# Fitting a nanobody to a Spiroplasma KH domain

A surface that mixes charged and hydrophobic groups poses an awkward problem: a binder must cover the nonpolar parts while finding partners for any charges it buries. On this KH domain-containing protein from Spiroplasma, lysines, arginine and glutamates lie alongside isoleucines and valines, spread over helices and strands. The binder is a 120-residue nanobody.

Target sequence: MYIKIIEQLIEPILLEDIDQVEIREISKNENEVEVIILAPRAFFKKLIGKNGNIIQALSTLVNLKAEMNNQKVKVTVNELS

Starting nanobody: QVQLQESGGGLVQAGGSLRLSCAASGSVSSINDVDWDRQAPGKQRELVATIFGNGSTRYADSVKGRFTISRDNAKNTVYLQMNSLKPEDTAVYYCNADIVTRSGRYRSYWGQGTQVTVSS

Residues are numbered sequentially along each chain, without an antibody numbering scheme. All structures and outcomes here are computed, and none has been tested at the bench. Each candidate is made from, and compared with, the best design so far, called the incumbent. Mutations always refer to the nanobody.

## CDR3 and the target's strand

The first candidate carries D98S. In the starting design, Asp98 of CDR3 lies against the target's Lys74 and forms a salt bridge with it. The candidate outperforms the start in silico and becomes the incumbent. Ser98 hydrogen bonds to Lys74, and the binder's Ser108 now touches that lysine too. Since the binder's Asp35 already pairs with Lys74, another buried carboxylate may cost more in lost hydration than it repays.

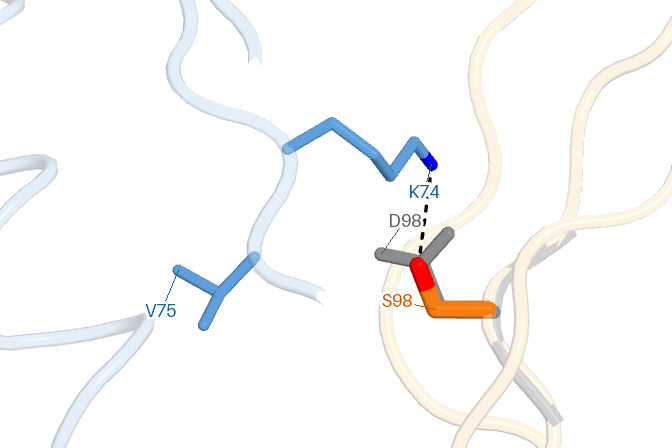
D98S beside target Lys74 and Val75, with the old side chain in gray, the new one in orange and target residues in blue. The close-ups each come from a single predicted structure, whose polar contacts are dashed; the text goes by what most predictions agree on, which may be fewer bonds.

Y106W enlarges a CDR3 tyrosine that rests on the target's Ile48, Ile55, Val75, Thr76 and Val77 and makes a backbone-to-backbone hydrogen bond with Val77. This candidate scores far below the incumbent. Tryptophan hydrogen bonds to the Val75 backbone, but loses the packing on both valines and the bond to Val77, while the binder's Asp33 parts from target Lys72. The larger ring probably shifts the way the nanobody sits.

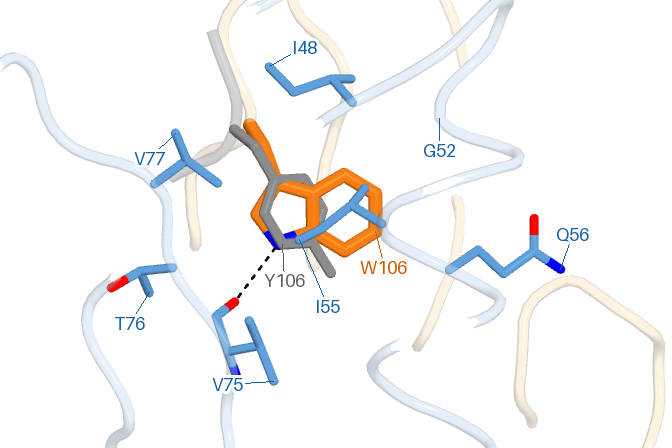
Y106W among target Ile48, Ile55 and Val75 to Val77.

S103D/R105Y changes CDR3 near the target's Arg41. Ser103 bonds to that residue through its backbone, while Arg105 lies against Arg41 and Phe44 and forms a salt bridge with Glu79. The double mutant is predicted to bind more tightly, and both mutations are carried forward. Asp103 keeps the backbone bond, and Tyr105 keeps the packing and hydrogen bonds to Glu79. Replacing a positive charge beside Arg41 and adding a negative one nearby plausibly relieves repulsion, although the contributions cannot be separated.

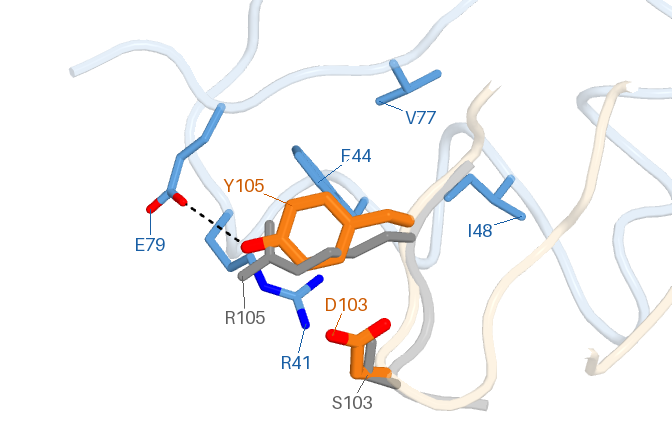
S103D/R105Y with target Arg41, Phe44 and Glu79.

## Where the CDR loops meet helix and strand

D33G/S108K alters Asp33 in CDR1, which hydrogen bonds to target Ser59 and pairs with Lys72, and Ser108 in CDR3, which only grazes Lys74 and Thr76. The candidate underperforms badly in silico, and no reliable binding arrangement emerges. Removing an acid and adding a base near the target's lysines could each be responsible.

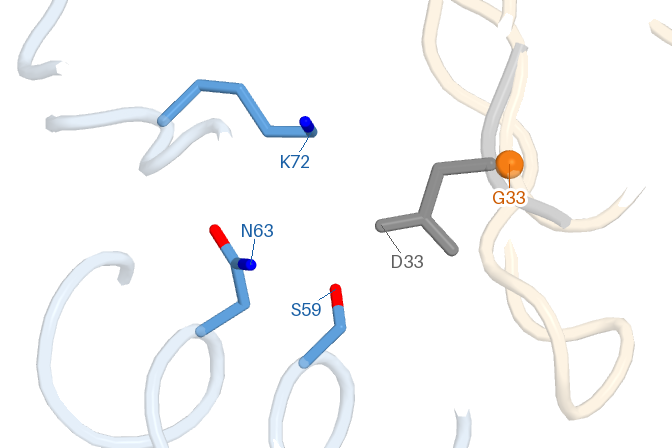
D33G near target Ser59, Asn63 and Lys72, with the variant overlaid on the earlier design's pose.

D33L/Y106F replaces the same aspartate with leucine and takes the hydroxyl off Tyr106 in its hydrophobic patch. Predicted binding is much weaker. Phe106 retains the tyrosine's contacts, whereas Leu33 merely brushes the target and cannot bond to Ser59 or Lys72. Suspicion therefore falls on the lost aspartate, though neither mutation is tested alone.

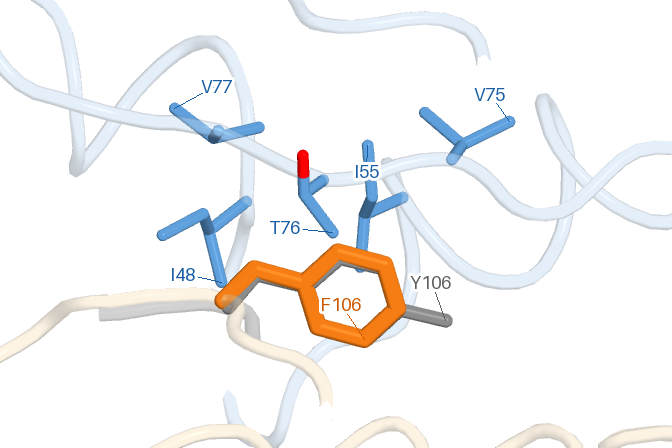
Y106F against target Ile48, Ile55 and Val75 to Val77.

V28I/G53D involves Val28 in CDR1, which has no lasting contact with the target, and Gly53 in CDR2, whose backbone hydrogen bonds to target Gln56. This candidate scores above the incumbent and replaces it. Ile28 also stays clear of the target, while Asp53 lies against Gln56. The binder's Asp33 gives up Ser59 and gains a salt bridge with Lys74, its Ser29 bonds to target Asn51, and the backbone of its framework Arg45 bonds to target Asn29. The benefit may come from this general resettling, to which either mutation could contribute.

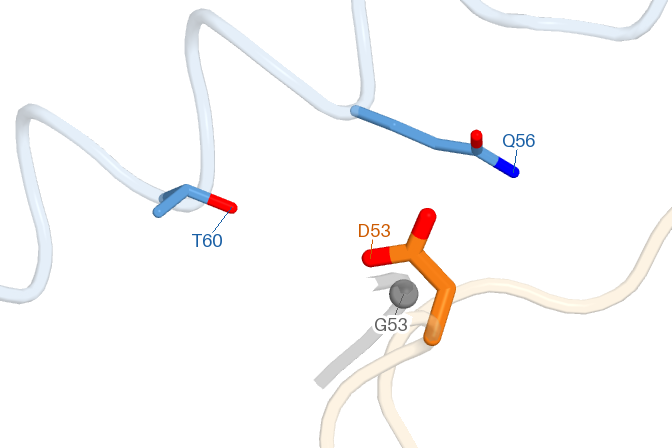
G53D beside target Gln56 and Thr60.

Both mutations in S30T/D35Q fall in CDR1. Ser30 hydrogen bonds to the target's Asn51 backbone, and Asp35 forms salt bridges with Lys72 and Lys74 despite lying close to the target's acidic Glu32. The result is a large drop in predicted affinity. Thr30 keeps its bond, and Gln35 hydrogen bonds to Glu32 and Lys72, but the salt bridges disappear, as do the binder's bonds from Ser29 to Asn51 and from Asn96 to Lys74. Pairing with the lysines seems to be worth the repulsion from Glu32, although Thr30 may share the blame.

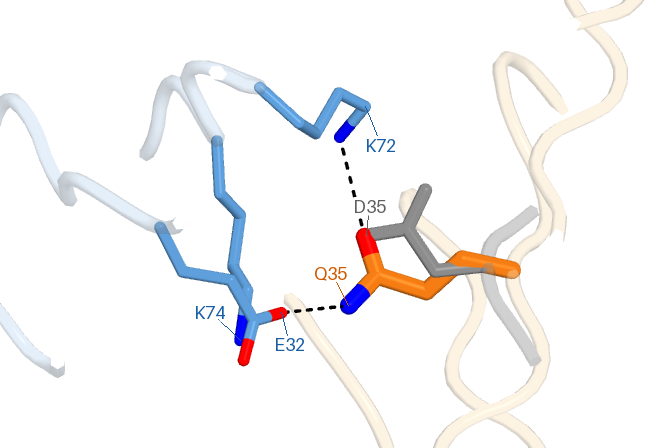
D35Q among target Glu32, Lys72 and Lys74.

## The hydrophobic patch and its rim

Y106H puts a smaller, more polar ring where tyrosine covers the target's isoleucines and valines. It underperforms the incumbent in silico. His106 preserves the backbone bond with Val77 and adds a bond to the Val75 backbone, but no longer packs against Val75 or Thr76. The binder's Ser98 also loses its bond to Lys74. Imidazole is probably a poorer cover for this nonpolar surface.

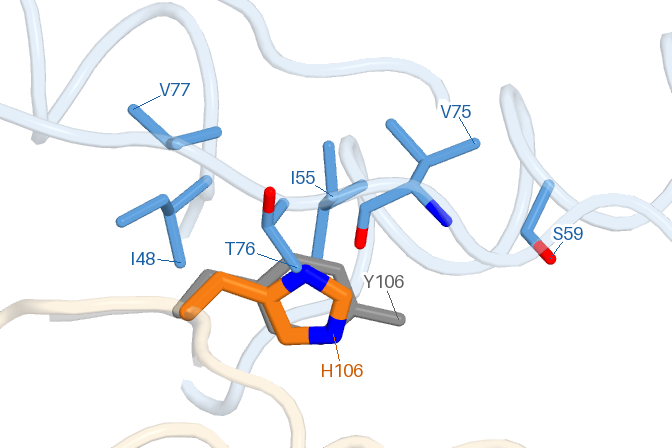
Y106H with target Ile48, Ile55 and Val75 to Val77.

In N32F/G104D, the binder's Asn32 starts out against target Gln56, while Gly104 barely reaches Arg41, Phe44 and Ile48. The candidate scores far below the incumbent. Phe32 spreads over Gly52, Ile55 and Gln56, Asp104 makes only glancing contact, and the binder's Ser29 and Ser30 both lose their bonds to Asn51. The ring may displace CDR1, or CDR3 may need the flexibility of glycine.

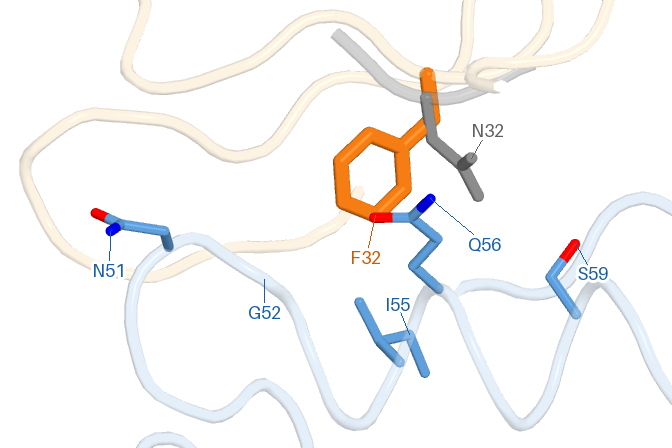
N32F near target Asn51, Gly52, Ile55 and Gln56.

## Polar contacts along the helices and strand

R58H shortens a CDR2 arginine that lies along target Asn63 and Glu67, bonding to the backbone of the former and forming a salt bridge with the latter. This mutation alone is predicted to weaken binding greatly. His58 still touches Glu67 but makes neither bond, and the binder's Ser29 loses Asn51. Histidine, shorter and mostly neutral, apparently cannot supply the reach and charge that this helix calls for.

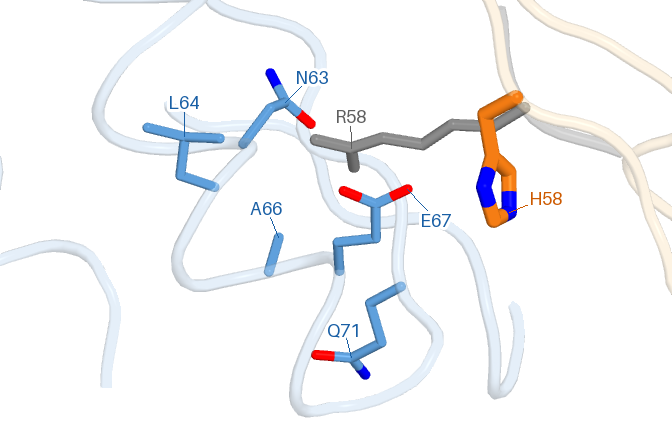
R58H beside target Asn63 and Glu67.

N96S/Y105S trims CDR3 at Asn96, which makes a backbone hydrogen bond with target Lys74, and at Tyr105, which in the incumbent bonds to Arg41 and rests on Arg41 and Phe44. The pair underperforms by a wide margin in silico. Ser105 still bonds to Arg41 but provides none of the packing. Ser96 hardly reaches Lys74, and the binder's Asp33 loses its salt bridge to that lysine. Either loss could account for the result.

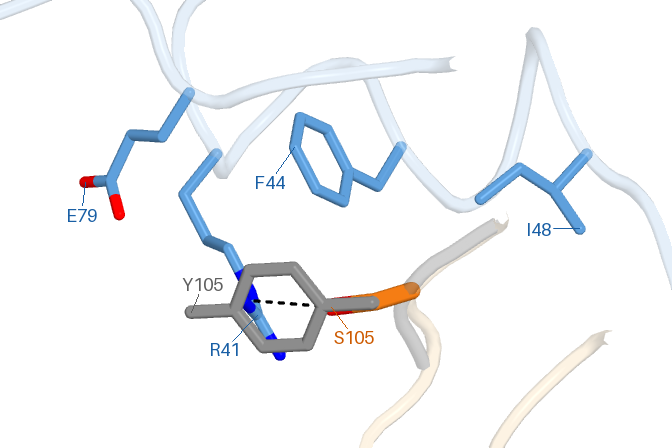
Y105S with target Arg41, Phe44 and Glu79.

Y106V substitutes a small branched side chain for the ring on the target's hydrophobic patch. It scores about level with the incumbent, which is retained. Val106 still packs against Ile48, Ile55, Thr76 and Val77 and keeps the backbone bond with Val77. Elsewhere, the binder loses its bonds to Asn51 but gains one to Gln56. An aromatic ring thus appears dispensable, and valine's preference for extended backbones may suit the pairing with the target's strand.

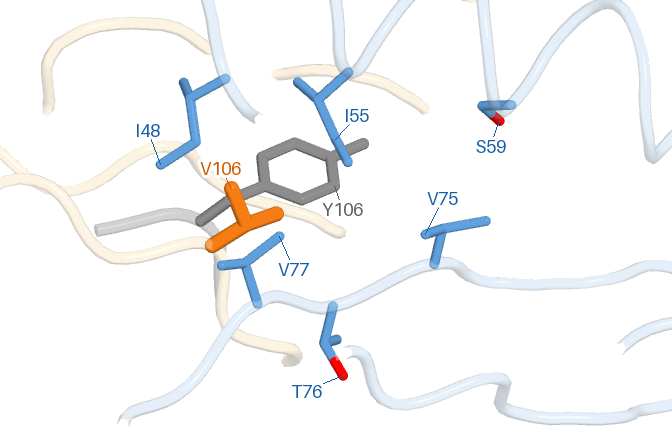
Y106V against target Ile48, Ile55, Thr76 and Val77.

S29G/D33E acts on CDR1, where Ser29 bonds to target Asn51, and Asp33 pairs with Lys72 and Lys74 and also makes a backbone bond with Lys74. The candidate is predicted to bind much more weakly. Gly29 makes no lasting contact. Glu33 keeps the salt bridge with Lys72 and reaches Ser59, but loses Lys74. Side-chain length may matter here as well as charge, though the missing serine clouds the comparison.

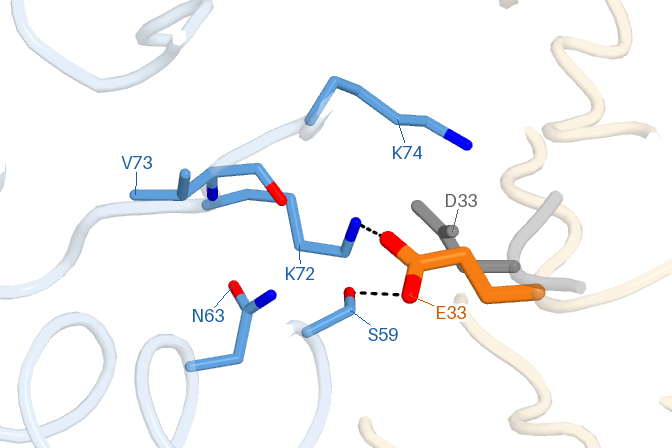
D33E among target Ser59, Lys72 and Lys74.

V34A/R58S shrinks both Val34, a CDR1 residue with no persistent target contact, and Arg58, the partner of target Asn63 and Glu67. It scores far below the incumbent. Ala34 stays off the target, and Ser58 scarcely touches Glu67. The binder's Asp35 loses its salt bridge with Lys72, and Asn96 its bond to Lys74. As with histidine, the absence of arginine's bonds is a likely cause, although Ala34 could also loosen the nanobody's core.

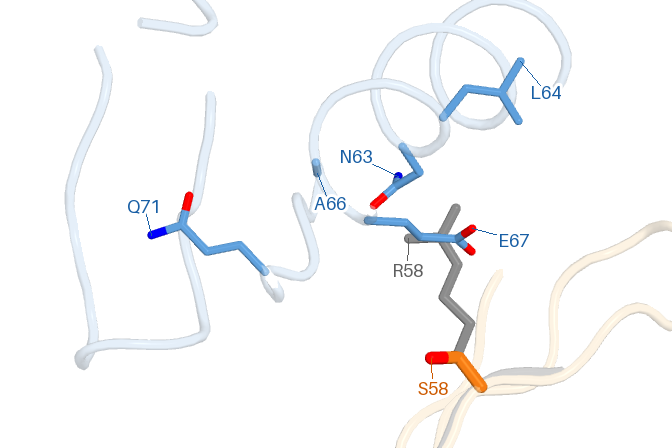
R58S near target Asn63 and Glu67.

## From the Asn51 loop to the hydrophobic patch

S29D/Y106M places an acid where Ser29 bonds to target Asn51, and a flexible chain where Tyr106 covers the hydrophobic patch. The candidate underperforms in silico. Asp29 only skims Asn51 and Gly52. Met106 keeps the backbone bond with Val77 but no longer packs against Ile48 or Val75. Valine gives up Val75 without an overall penalty, so the loss of Ile48, or the new charge at position 29, may matter more.

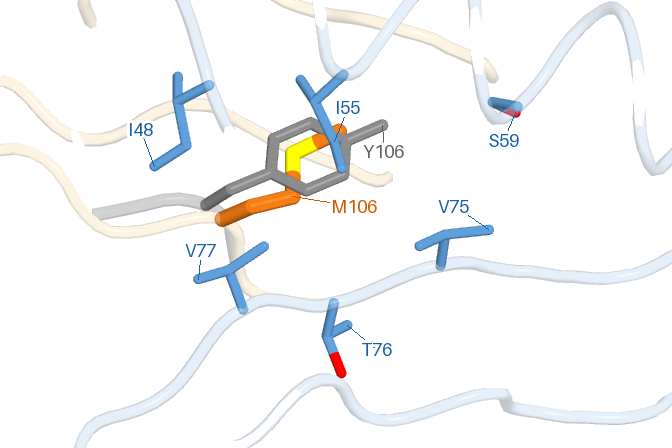
Y106M with target Ile48, Ile55 and Val75 to Val77.

N96V/Y106K changes Asn96, with its backbone bond to target Lys74, and Tyr106, with its nonpolar packing and backbone bond to Val77. It scores far below the incumbent, and the prediction settles on no dependable pose. Burying lysine among isoleucines and valines should be costly, but Val96 may also contribute.

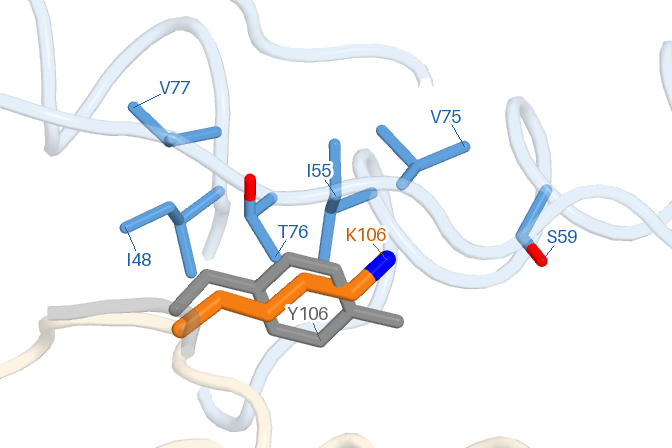
Y106K near target Ile48, Ile55 and Val75 to Val77, with the variant overlaid on the earlier design's pose.

## What the surface asks of a binder

The best design is V28I/G53D/D98S/S103D/R105Y. It scores far above the starting nanobody, and its interface is predicted with confidence.

Final sequence: QVQLQESGGGLVQAGGSLRLSCAASGSISSINDVDWDRQAPGKQRELVATIFDNGSTRYADSVKGRFTISRDNAKNTVYLQMNSLKPEDTAVYYCNASIVTRDGYYRSYWGQGTQVTVSS

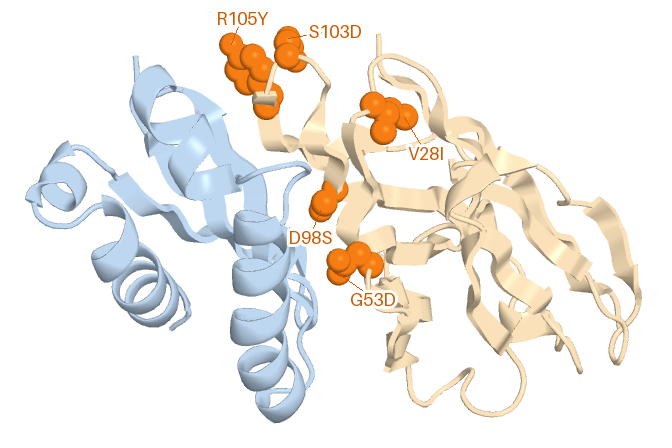
The final complex, with the target in pale blue, the nanobody in pale orange and side chains that differ from the start as orange spheres.

The predictions favor a binder that meets the target's Lys72 and Lys74 with aspartates at positions 33 and 35, supported by Asn96 and a small neutral serine at 98. The evidence for Asp33, Asp35 and Asn96 comes only from double mutants. Position 58 calls for arginine to span target Asn63 and Glu67. Beside target Arg41 and Phe44, the favored combination is Asp103 with Tyr105, and Asp53 against Gln56 is favored in company with Ile28.

At position 106, the predictions favor tyrosine or valine, each covering target Ile48 and Ile55 while the backbone pairs with Val77. The changes to avoid are an oversized or polar side chain in that patch, a shorter replacement for Arg58 and, less certainly, removal of the CDR1 aspartates or a positive charge beside the target's Arg41.